Student: The target is bacterial molybdopterin-guanine dinucleotide biosynthesis protein B.

Its sequence is: MKVLGISGWSGCGKTTLIVALIPRLWVHGLTVSTLKHAHHDVDLDVPGKDTYRHREAGAQEVILATGQRWALLHELREAPEPPLAELLTHLQPVDLVLVEGWKSGAYPKLEIWRPHAVNKPPRFPDDRTVIAVACDPLRDLSEYGRPELPIFSLDDVDGIADFIVQFSRTPE

The starting minibinder is: MVILRSRLVTFDENHNPIGEEIKLATVDKASPKFKEKVLAQIREFEREAKAKAEKLPPGWYVEPTLHFEKAKQ

Folding the sequences together gives this model.
């Protein structure tokens, strides 16, 4: 099971790219799951629904199951936030996991950089876990000392998908 | 047979869903051109979504989604 981070500053288009990639990766015969990190408290359930009420009453975990899908809600309470490696153990085996929003860690990343839309420097010069860059606008990044990195236009979703397919098939 | 369900939801500036468009397409999974045909339909749908977004009022947007289903019988 390969893990690839989709990284970049807030508002750079991470979710948009992931949503466009998934159907392309599927067409190439890959099974794909995702994992997203959010930085603030988010209720995953709806107030007033049965499972929300179960959780508020103190249930440690709540399972909601239907004929189409199921979910497990785990309430941390006072437990520390689990690391990515632990969360990955909860996924059934797939060819690839796309990770959004996990800033640190040794797993390989594709960085989205939009210098005109997000006034922040790129991470790839100092972050050797970045293995490719999707840039908007497309430009020469050789001045950043990483000439080996594949660089894609952010609009070249097909080219990015082809790179990810090759990455997924590369032996460890 | 694989069914591609293309769903396009239009949202206003307050994130309310205003409208929904659904298109179905079928592709023979046994076809030697299966991958090529599916990718072409994905690209066409994305062009249509972009074209619709460009005609919307400021602050309005679309969310395109593709869903794959097995054809029954």
């Amino acid at each position: 099971m390969k893990v690839l981070g989709i990284s970049g500053w807030s508002g750079c288009g991470k979710t948009t790219l992931i949503v466009a990639l998934i159907p392309r990766l599927w067409v190439h015969g890959l099974t794909v799951s995702t994992l997203k990190h959010a930085h603030h408290d988010v209720d995953l359930d709806v107030p007033g629904k049965d499972t929300y009420r179960h959780r508020e009453a103190g249930a440690q975990e709540v399972i909601l199951a239907t004929g189409q899908r199921w979910a497990l809600l785990h309430e941390l309470r006072e437990a520390p936030e689990p690391p990515l490696a632990e969360l990955l153990t909860h996924l059934q085996p797939v060819d690839l996991v796309l990770v959004e929003g996990w800033k640190s860690g040794a797993y390989p990343k594709l960085e989205i950089w939009r210098p005109h839309a997000v006034n922040k420097p790129p991470r790839f010069p100092d972050d050797r876990t970045v293995i490719a860059v999707a840039c908007d606008p497309l430009r020469d990044l050789s001045e950043y000392g990483r000439p080996e990195l594949p660089i894609f236009s952010l609009d070249d979703v097909d080219g990015i998908a082809d790179f990810i397919v090759q990455f997924s098939r590369t032996p460890e | 047979m694989v069914i591609l369900r293309s769903r396009l939801v239009t949202f206003d500036e307050n994130h309310n869903p205003i409208g929904e468009e659904i298109k179905l397409a079928t592709v023979d999974k046994a076809s030697p051109k299966f991958k090529e045909k599916v990718l072409a339909q994905i690209r066409e749908f994305e062009r249509e979504a972009k074209a619709k977004a460009e005609k919307l009022p400021p602050g309005w947007y679309v969310e395109p989604t593709l869903h794959f289903e097995k054809a029954k019988q």

Tutor: All the structures and binding outcomes here are computed predictions, not assay results.

Student: Is there any binding benefit from L66Q?

Tutor: Yes, a predicted benefit. Leu66, on the binder's third strand, rests against target Pro23, and glutamine keeps that contact. A polar tip may suit a partly exposed spot, but the contacts alone don't explain the gain. This variant becomes the template, the best design so far and the base for further replacements.

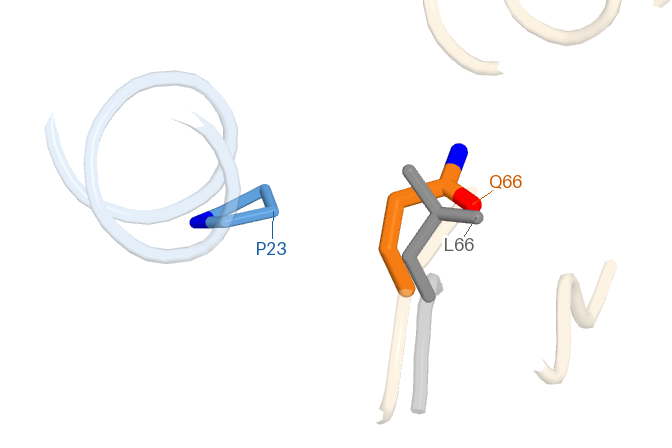
L66Q beside target Pro23, with the old side chain in gray, the new one in orange and the target in blue. These views use one predicted model apiece and draw its polar contacts as dashes; only those that persist from model to model count as bonds in the text.

Student: Rate F68L: helps, hurts, or neutral?

Tutor: It hurts predicted binding. Phe68, also on the third strand, spans target Pro23, Trp26 and Val27, whereas leucine reaches only Trp26. Binder Val2 and Phe34 also lose touch with Trp26, although binder Glu63 picks up target Val19. The broad ring probably covers this nonpolar patch in a way leucine cannot. The template keeps Phe68.

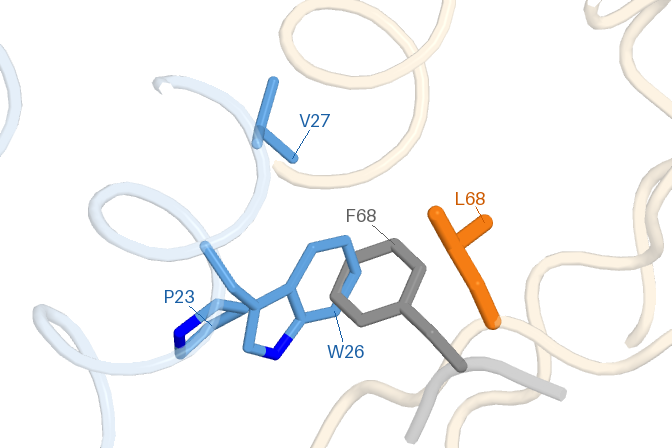
F68L with target Pro23, Trp26 and Val27.

Student: Imagine a binder that differs from the template only by I42W. How would its affinity compare?

Tutor: Its expected affinity is far lower. Ile42, on the binder's helix, sits against target Pro23, and with tryptophan there is no reliable bound arrangement. The likely reason is that the large double ring doesn't fit so close to the target's helix. Ile42 stays.

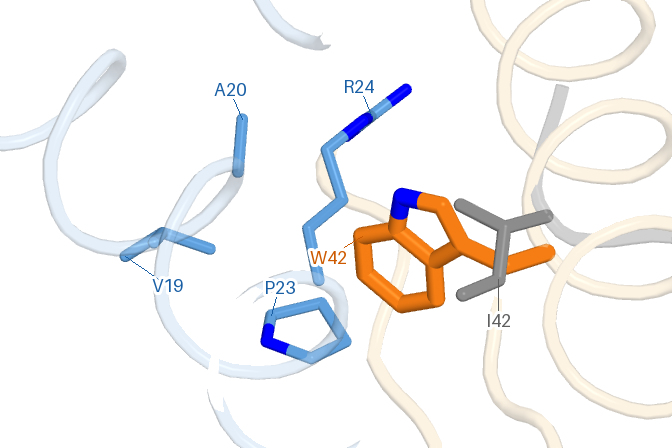
I42W with target Val19, Ala20, Pro23 and Arg24.

Student: How should F34Y/K35W/F68I rank against the template?

Tutor: Far below it in predicted binding, so it is dropped. In the template's helix, Phe34 touches target Trp26, and Lys35 lies against target Val27 and His28. The variant cannot be placed on the target with confidence. It adds a hydroxyl and a bulky ring while removing the ring of Phe68, all around one patch, so no single replacement can take the blame.

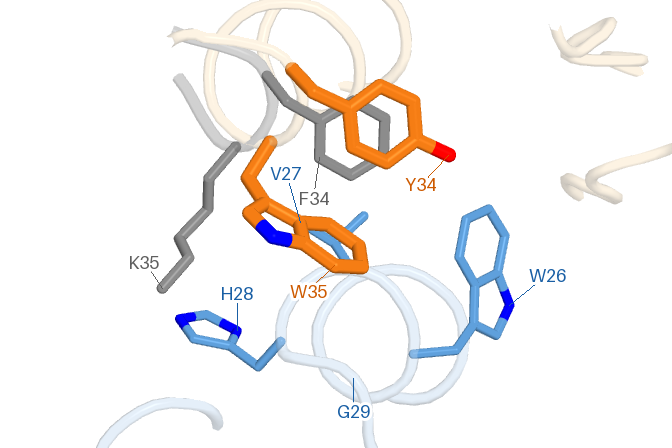
K35W and F34Y with target Trp26, Val27, His28 and Gly29.

Student: Does V38R/I42W/E46L bring any benefit?

Tutor: None. It's a large predicted liability, and the template stands. Along the binder's helix, Val38 meets target Val27, Ile42 meets Pro23, and Glu46 forms a salt bridge with target Arg24. No dependable complex emerges for the variant. I42W is very damaging alone and could suffice. Putting a charge against a valine and removing the salt bridge may add to the cost.

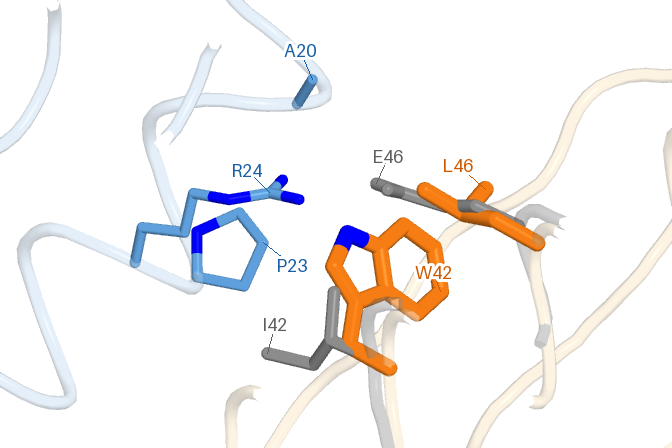
I42W and E46L, overlaid on the template's pose, with target Ala20, Pro23 and Arg24.

Student: Does H15D/V27F/E46D help, hurt, or make no difference?

Tutor: It hurts badly in the prediction and isn't kept. The binder's His15, in a loop, and its own Val27, on the second strand, have no stable contact with the target. That makes E46D a natural suspect, since aspartate keeps the charge but has less reach toward target Arg24. With three replacements together and no trustworthy pose, this remains an inference.

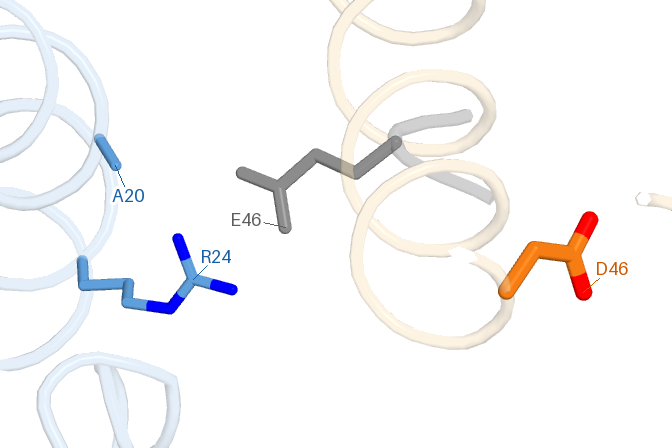
E46D, overlaid on the template's pose, with target Ala20 and Arg24.

Student: Suppose the only change is W60Y. How would affinity compare?

Tutor: Predicted affinity is roughly unchanged. Trp60 lies in a binder loop, and neither it nor tyrosine makes lasting contact with the target, which may be why exchanging these aromatic rings matters little. The template retains Trp60.

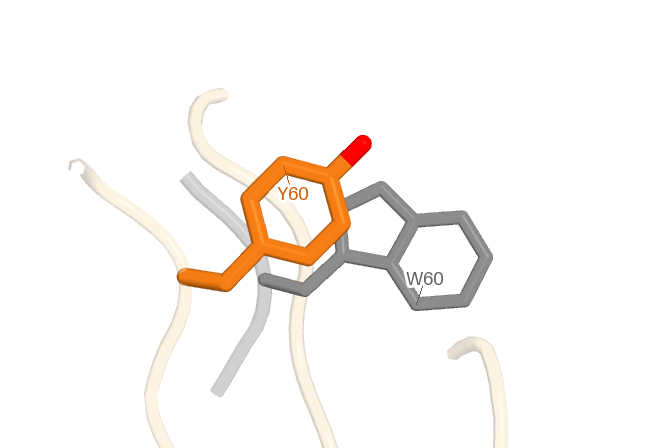
W60Y, with no target residue near enough to be drawn.

Student: Where does K35G rank against the template?

Tutor: Far below it in computed binding. Lys35 lies along target Val27 and His28, while glycine only grazes Val27, and binder Phe68 loses its own contact with that valine. Lysine's long carbon chain probably serves as a packing surface, and glycine may also loosen the helix. Lys35 stays.

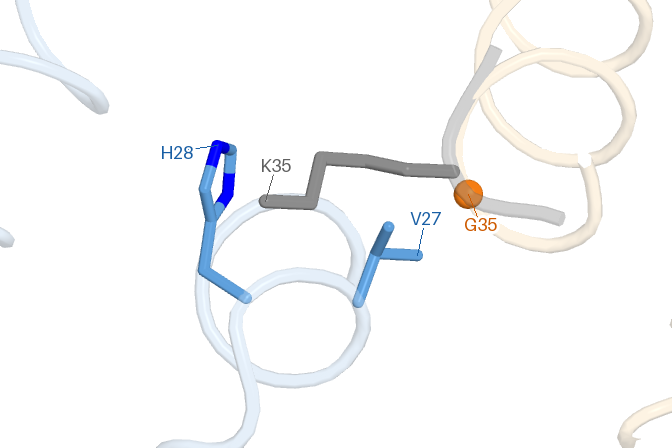
K35G with target Val27 and His28.

Student: Is anything gained from V2R/K35H/R43I?

Tutor: No, predicted binding is much weaker, and the template is unchanged. Val2, on the binder's first strand, touches target Trp26, and Arg43, on its helix, forms a salt bridge with target Asp158. The variant puts a charge at the first contact, removes the charge needed for the second, and trades Lys35 for a shorter ring. Its placement is uncertain, and any of these could contribute.

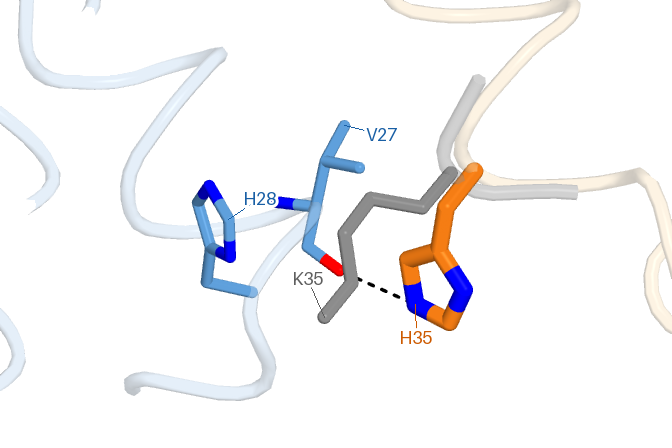
K35H with target Val27 and His28.

Student: How would you rate I42T?

Tutor: It hurts modelled binding severely and is set aside. Isoleucine offers target Pro23 a wholly nonpolar surface. Threonine is smaller and carries a hydroxyl, and it yields no convincing complex. Since tryptophan also fares poorly, binder position 42 seems to need a hydrophobic side chain of about isoleucine's size.

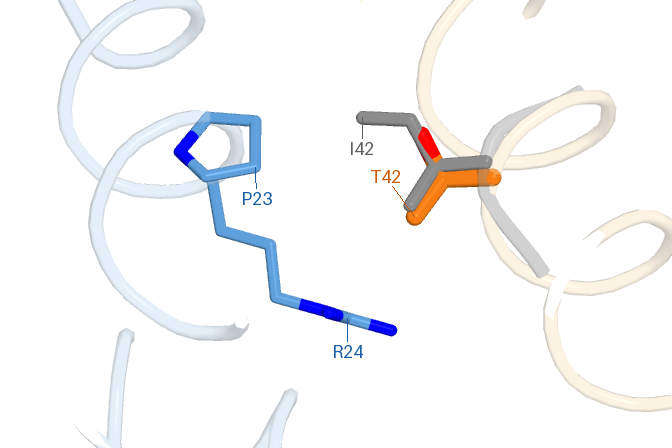
I42T with target Pro23 and Arg24.

Student: Picture the template with L39R/E46D/F68I. What happens to affinity?

Tutor: It is predicted to fall steeply, so none of these is carried forward. Leu39, on the binder's helix, rests on target Arg24 and Val27, and an arginine there could be repelled by Arg24. The other replacements shorten the binder's acid at 46 and remove its ring at 68. No bound arrangement is clear, and the three effects can't be separated.

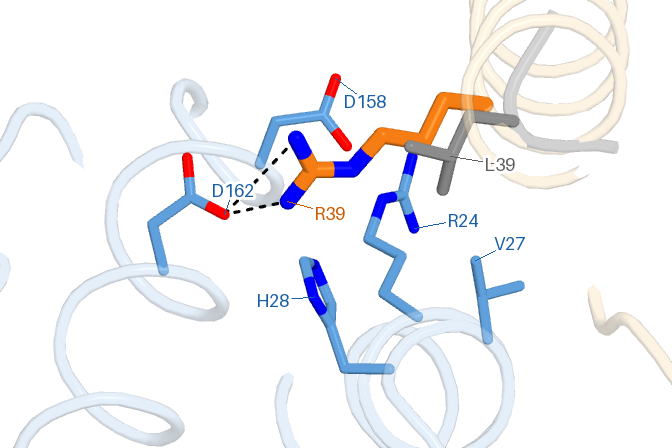
L39R with target Arg24, Val27, His28, Asp158 and Asp162.

Student: How does L39K/R43K/E46Y rank?

Tutor: Far below the template in predicted binding, so it is discarded. It puts a positive charge where Leu39 meets target Arg24 and removes Glu46, that arginine's acidic partner. Lysine at 43 stays positive but may pair less well with target Asp158. An unfavorable charge balance is plausible, though there is no reliable pose to support it.

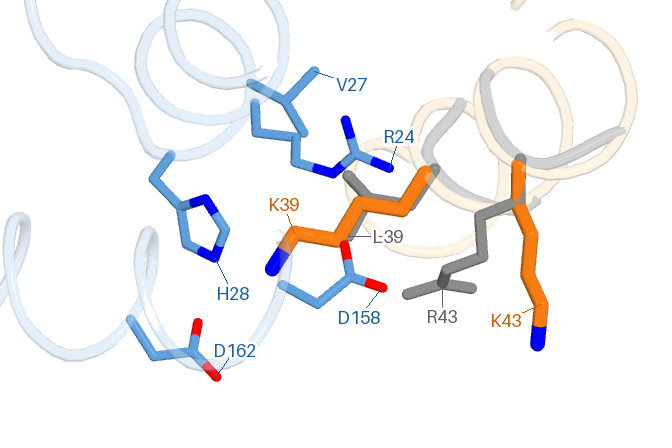
L39K and R43K, overlaid on the template's pose, with target Arg24, Val27, His28, Asp158 and Asp162.

Student: Any binding benefit from V27F alone?

Tutor: Yes, a predicted benefit, and the template now carries V27F with L66Q. Neither valine nor phenylalanine at binder position 27 consistently touches the target, so the contacts don't explain it. Perhaps the ring improves packing within the binder. The result also suggests that H15D/V27F/E46D suffers from one or both of its other replacements.

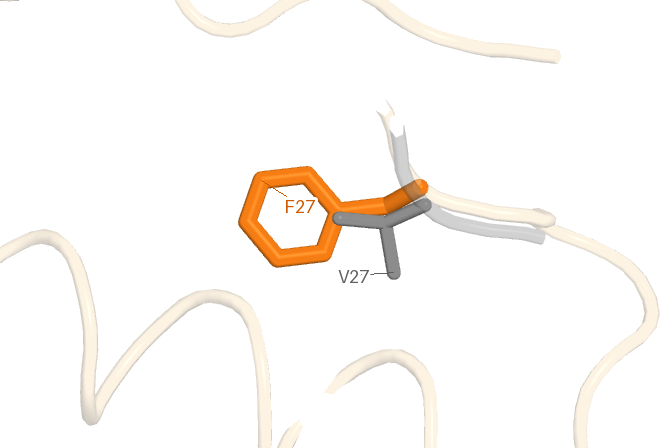
V27F in the binder, with no target residue near enough to be drawn.

Student: Rate F68P: helps, hurts, or neutral?

Tutor: It hurts predicted binding greatly. The ring that covers target Pro23, Trp26 and Val27 is gone, and no credible complex remains. Proline also lacks the backbone hydrogen used in strand pairing, which may be why it costs more than leucine does. Phe68 stays.

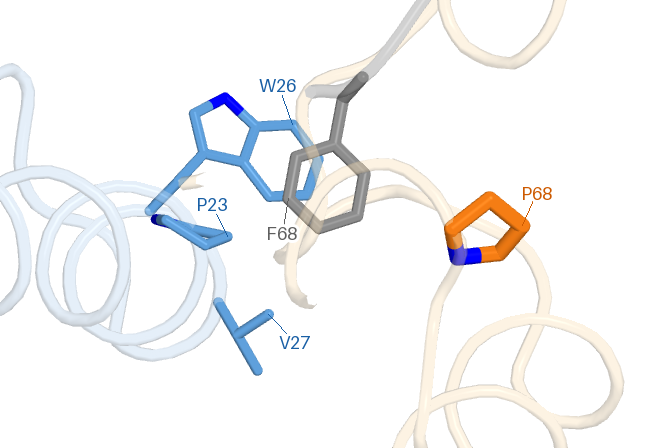
F68P, overlaid on the template's pose, with target Pro23, Trp26 and Val27.

Student: Imagine the template with S6K/F11Y/V38A. How would its affinity compare?

Tutor: Its predicted affinity is higher, and all three are kept. Binder positions 6 and 11, on the first strand, have no persistent target contact before or after. Ala38 still touches target Val27, as valine does. Elsewhere, binder Lys29 now meets target Trp26, and binder Ile42 extends to target Arg24. A smaller residue at 38 might let the helix settle closer, but no variant isolates it.

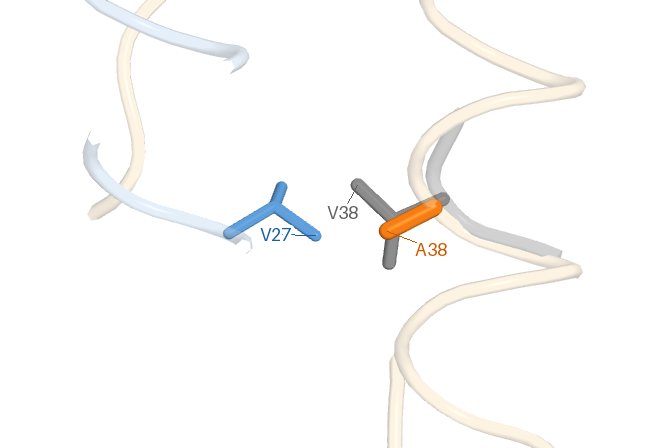
V38A with target Val27.

Student: Which design is best overall?

Tutor: The one carrying S6K/F11Y/V27F/V38A/L66Q. It is predicted to bind far better than the start, and its interface is modelled with confidence.

Its sequence is: MVILRKRLVTYDENHNPIGEEIKLATFDKASPKFKEKALAQIREFEREAKAKAEKLPPGWYVEPTQHFEKAKQ

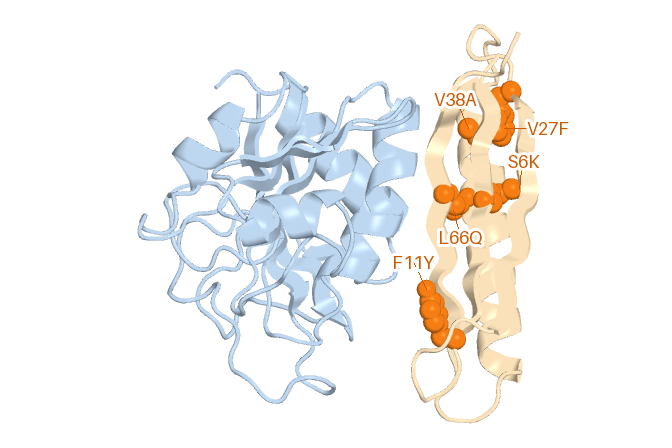
The whole final complex, with the target in pale blue, the binder in pale orange and the side chains that differ from the start as orange spheres.

Student: So what does this target want from a binder?

Tutor: The predictions favor close coverage of the target's helical patch at Pro23, Trp26 and Val27. Binder Phe68 spans all three with its aromatic ring, while Val2, Lys29 and Phe34 gather around Trp26. On the binder's third strand, Thr65 meets target Val19, and glutamine is preferred to leucine at 66.

Along the binder's helix, they favor a long side chain at Lys35, a small one at 38, and medium hydrophobic ones at Leu39 and Ile42. Two salt bridges accompany this packing, binder Arg43 to target Asp158 and binder Glu46 to target Arg24. Positions 2, 34, 38, 39, 43 and 46 change only in combinations, so their individual needs are less certain. Away from the interface, phenylalanine is favored at binder position 27.

The predictions argue most clearly against losing the aromatic ring at 68, cutting 35 down to glycine, or making 42 either bulky or small and polar. More tentatively, they argue against disturbing the salt bridges or placing a positive charge beside target Arg24.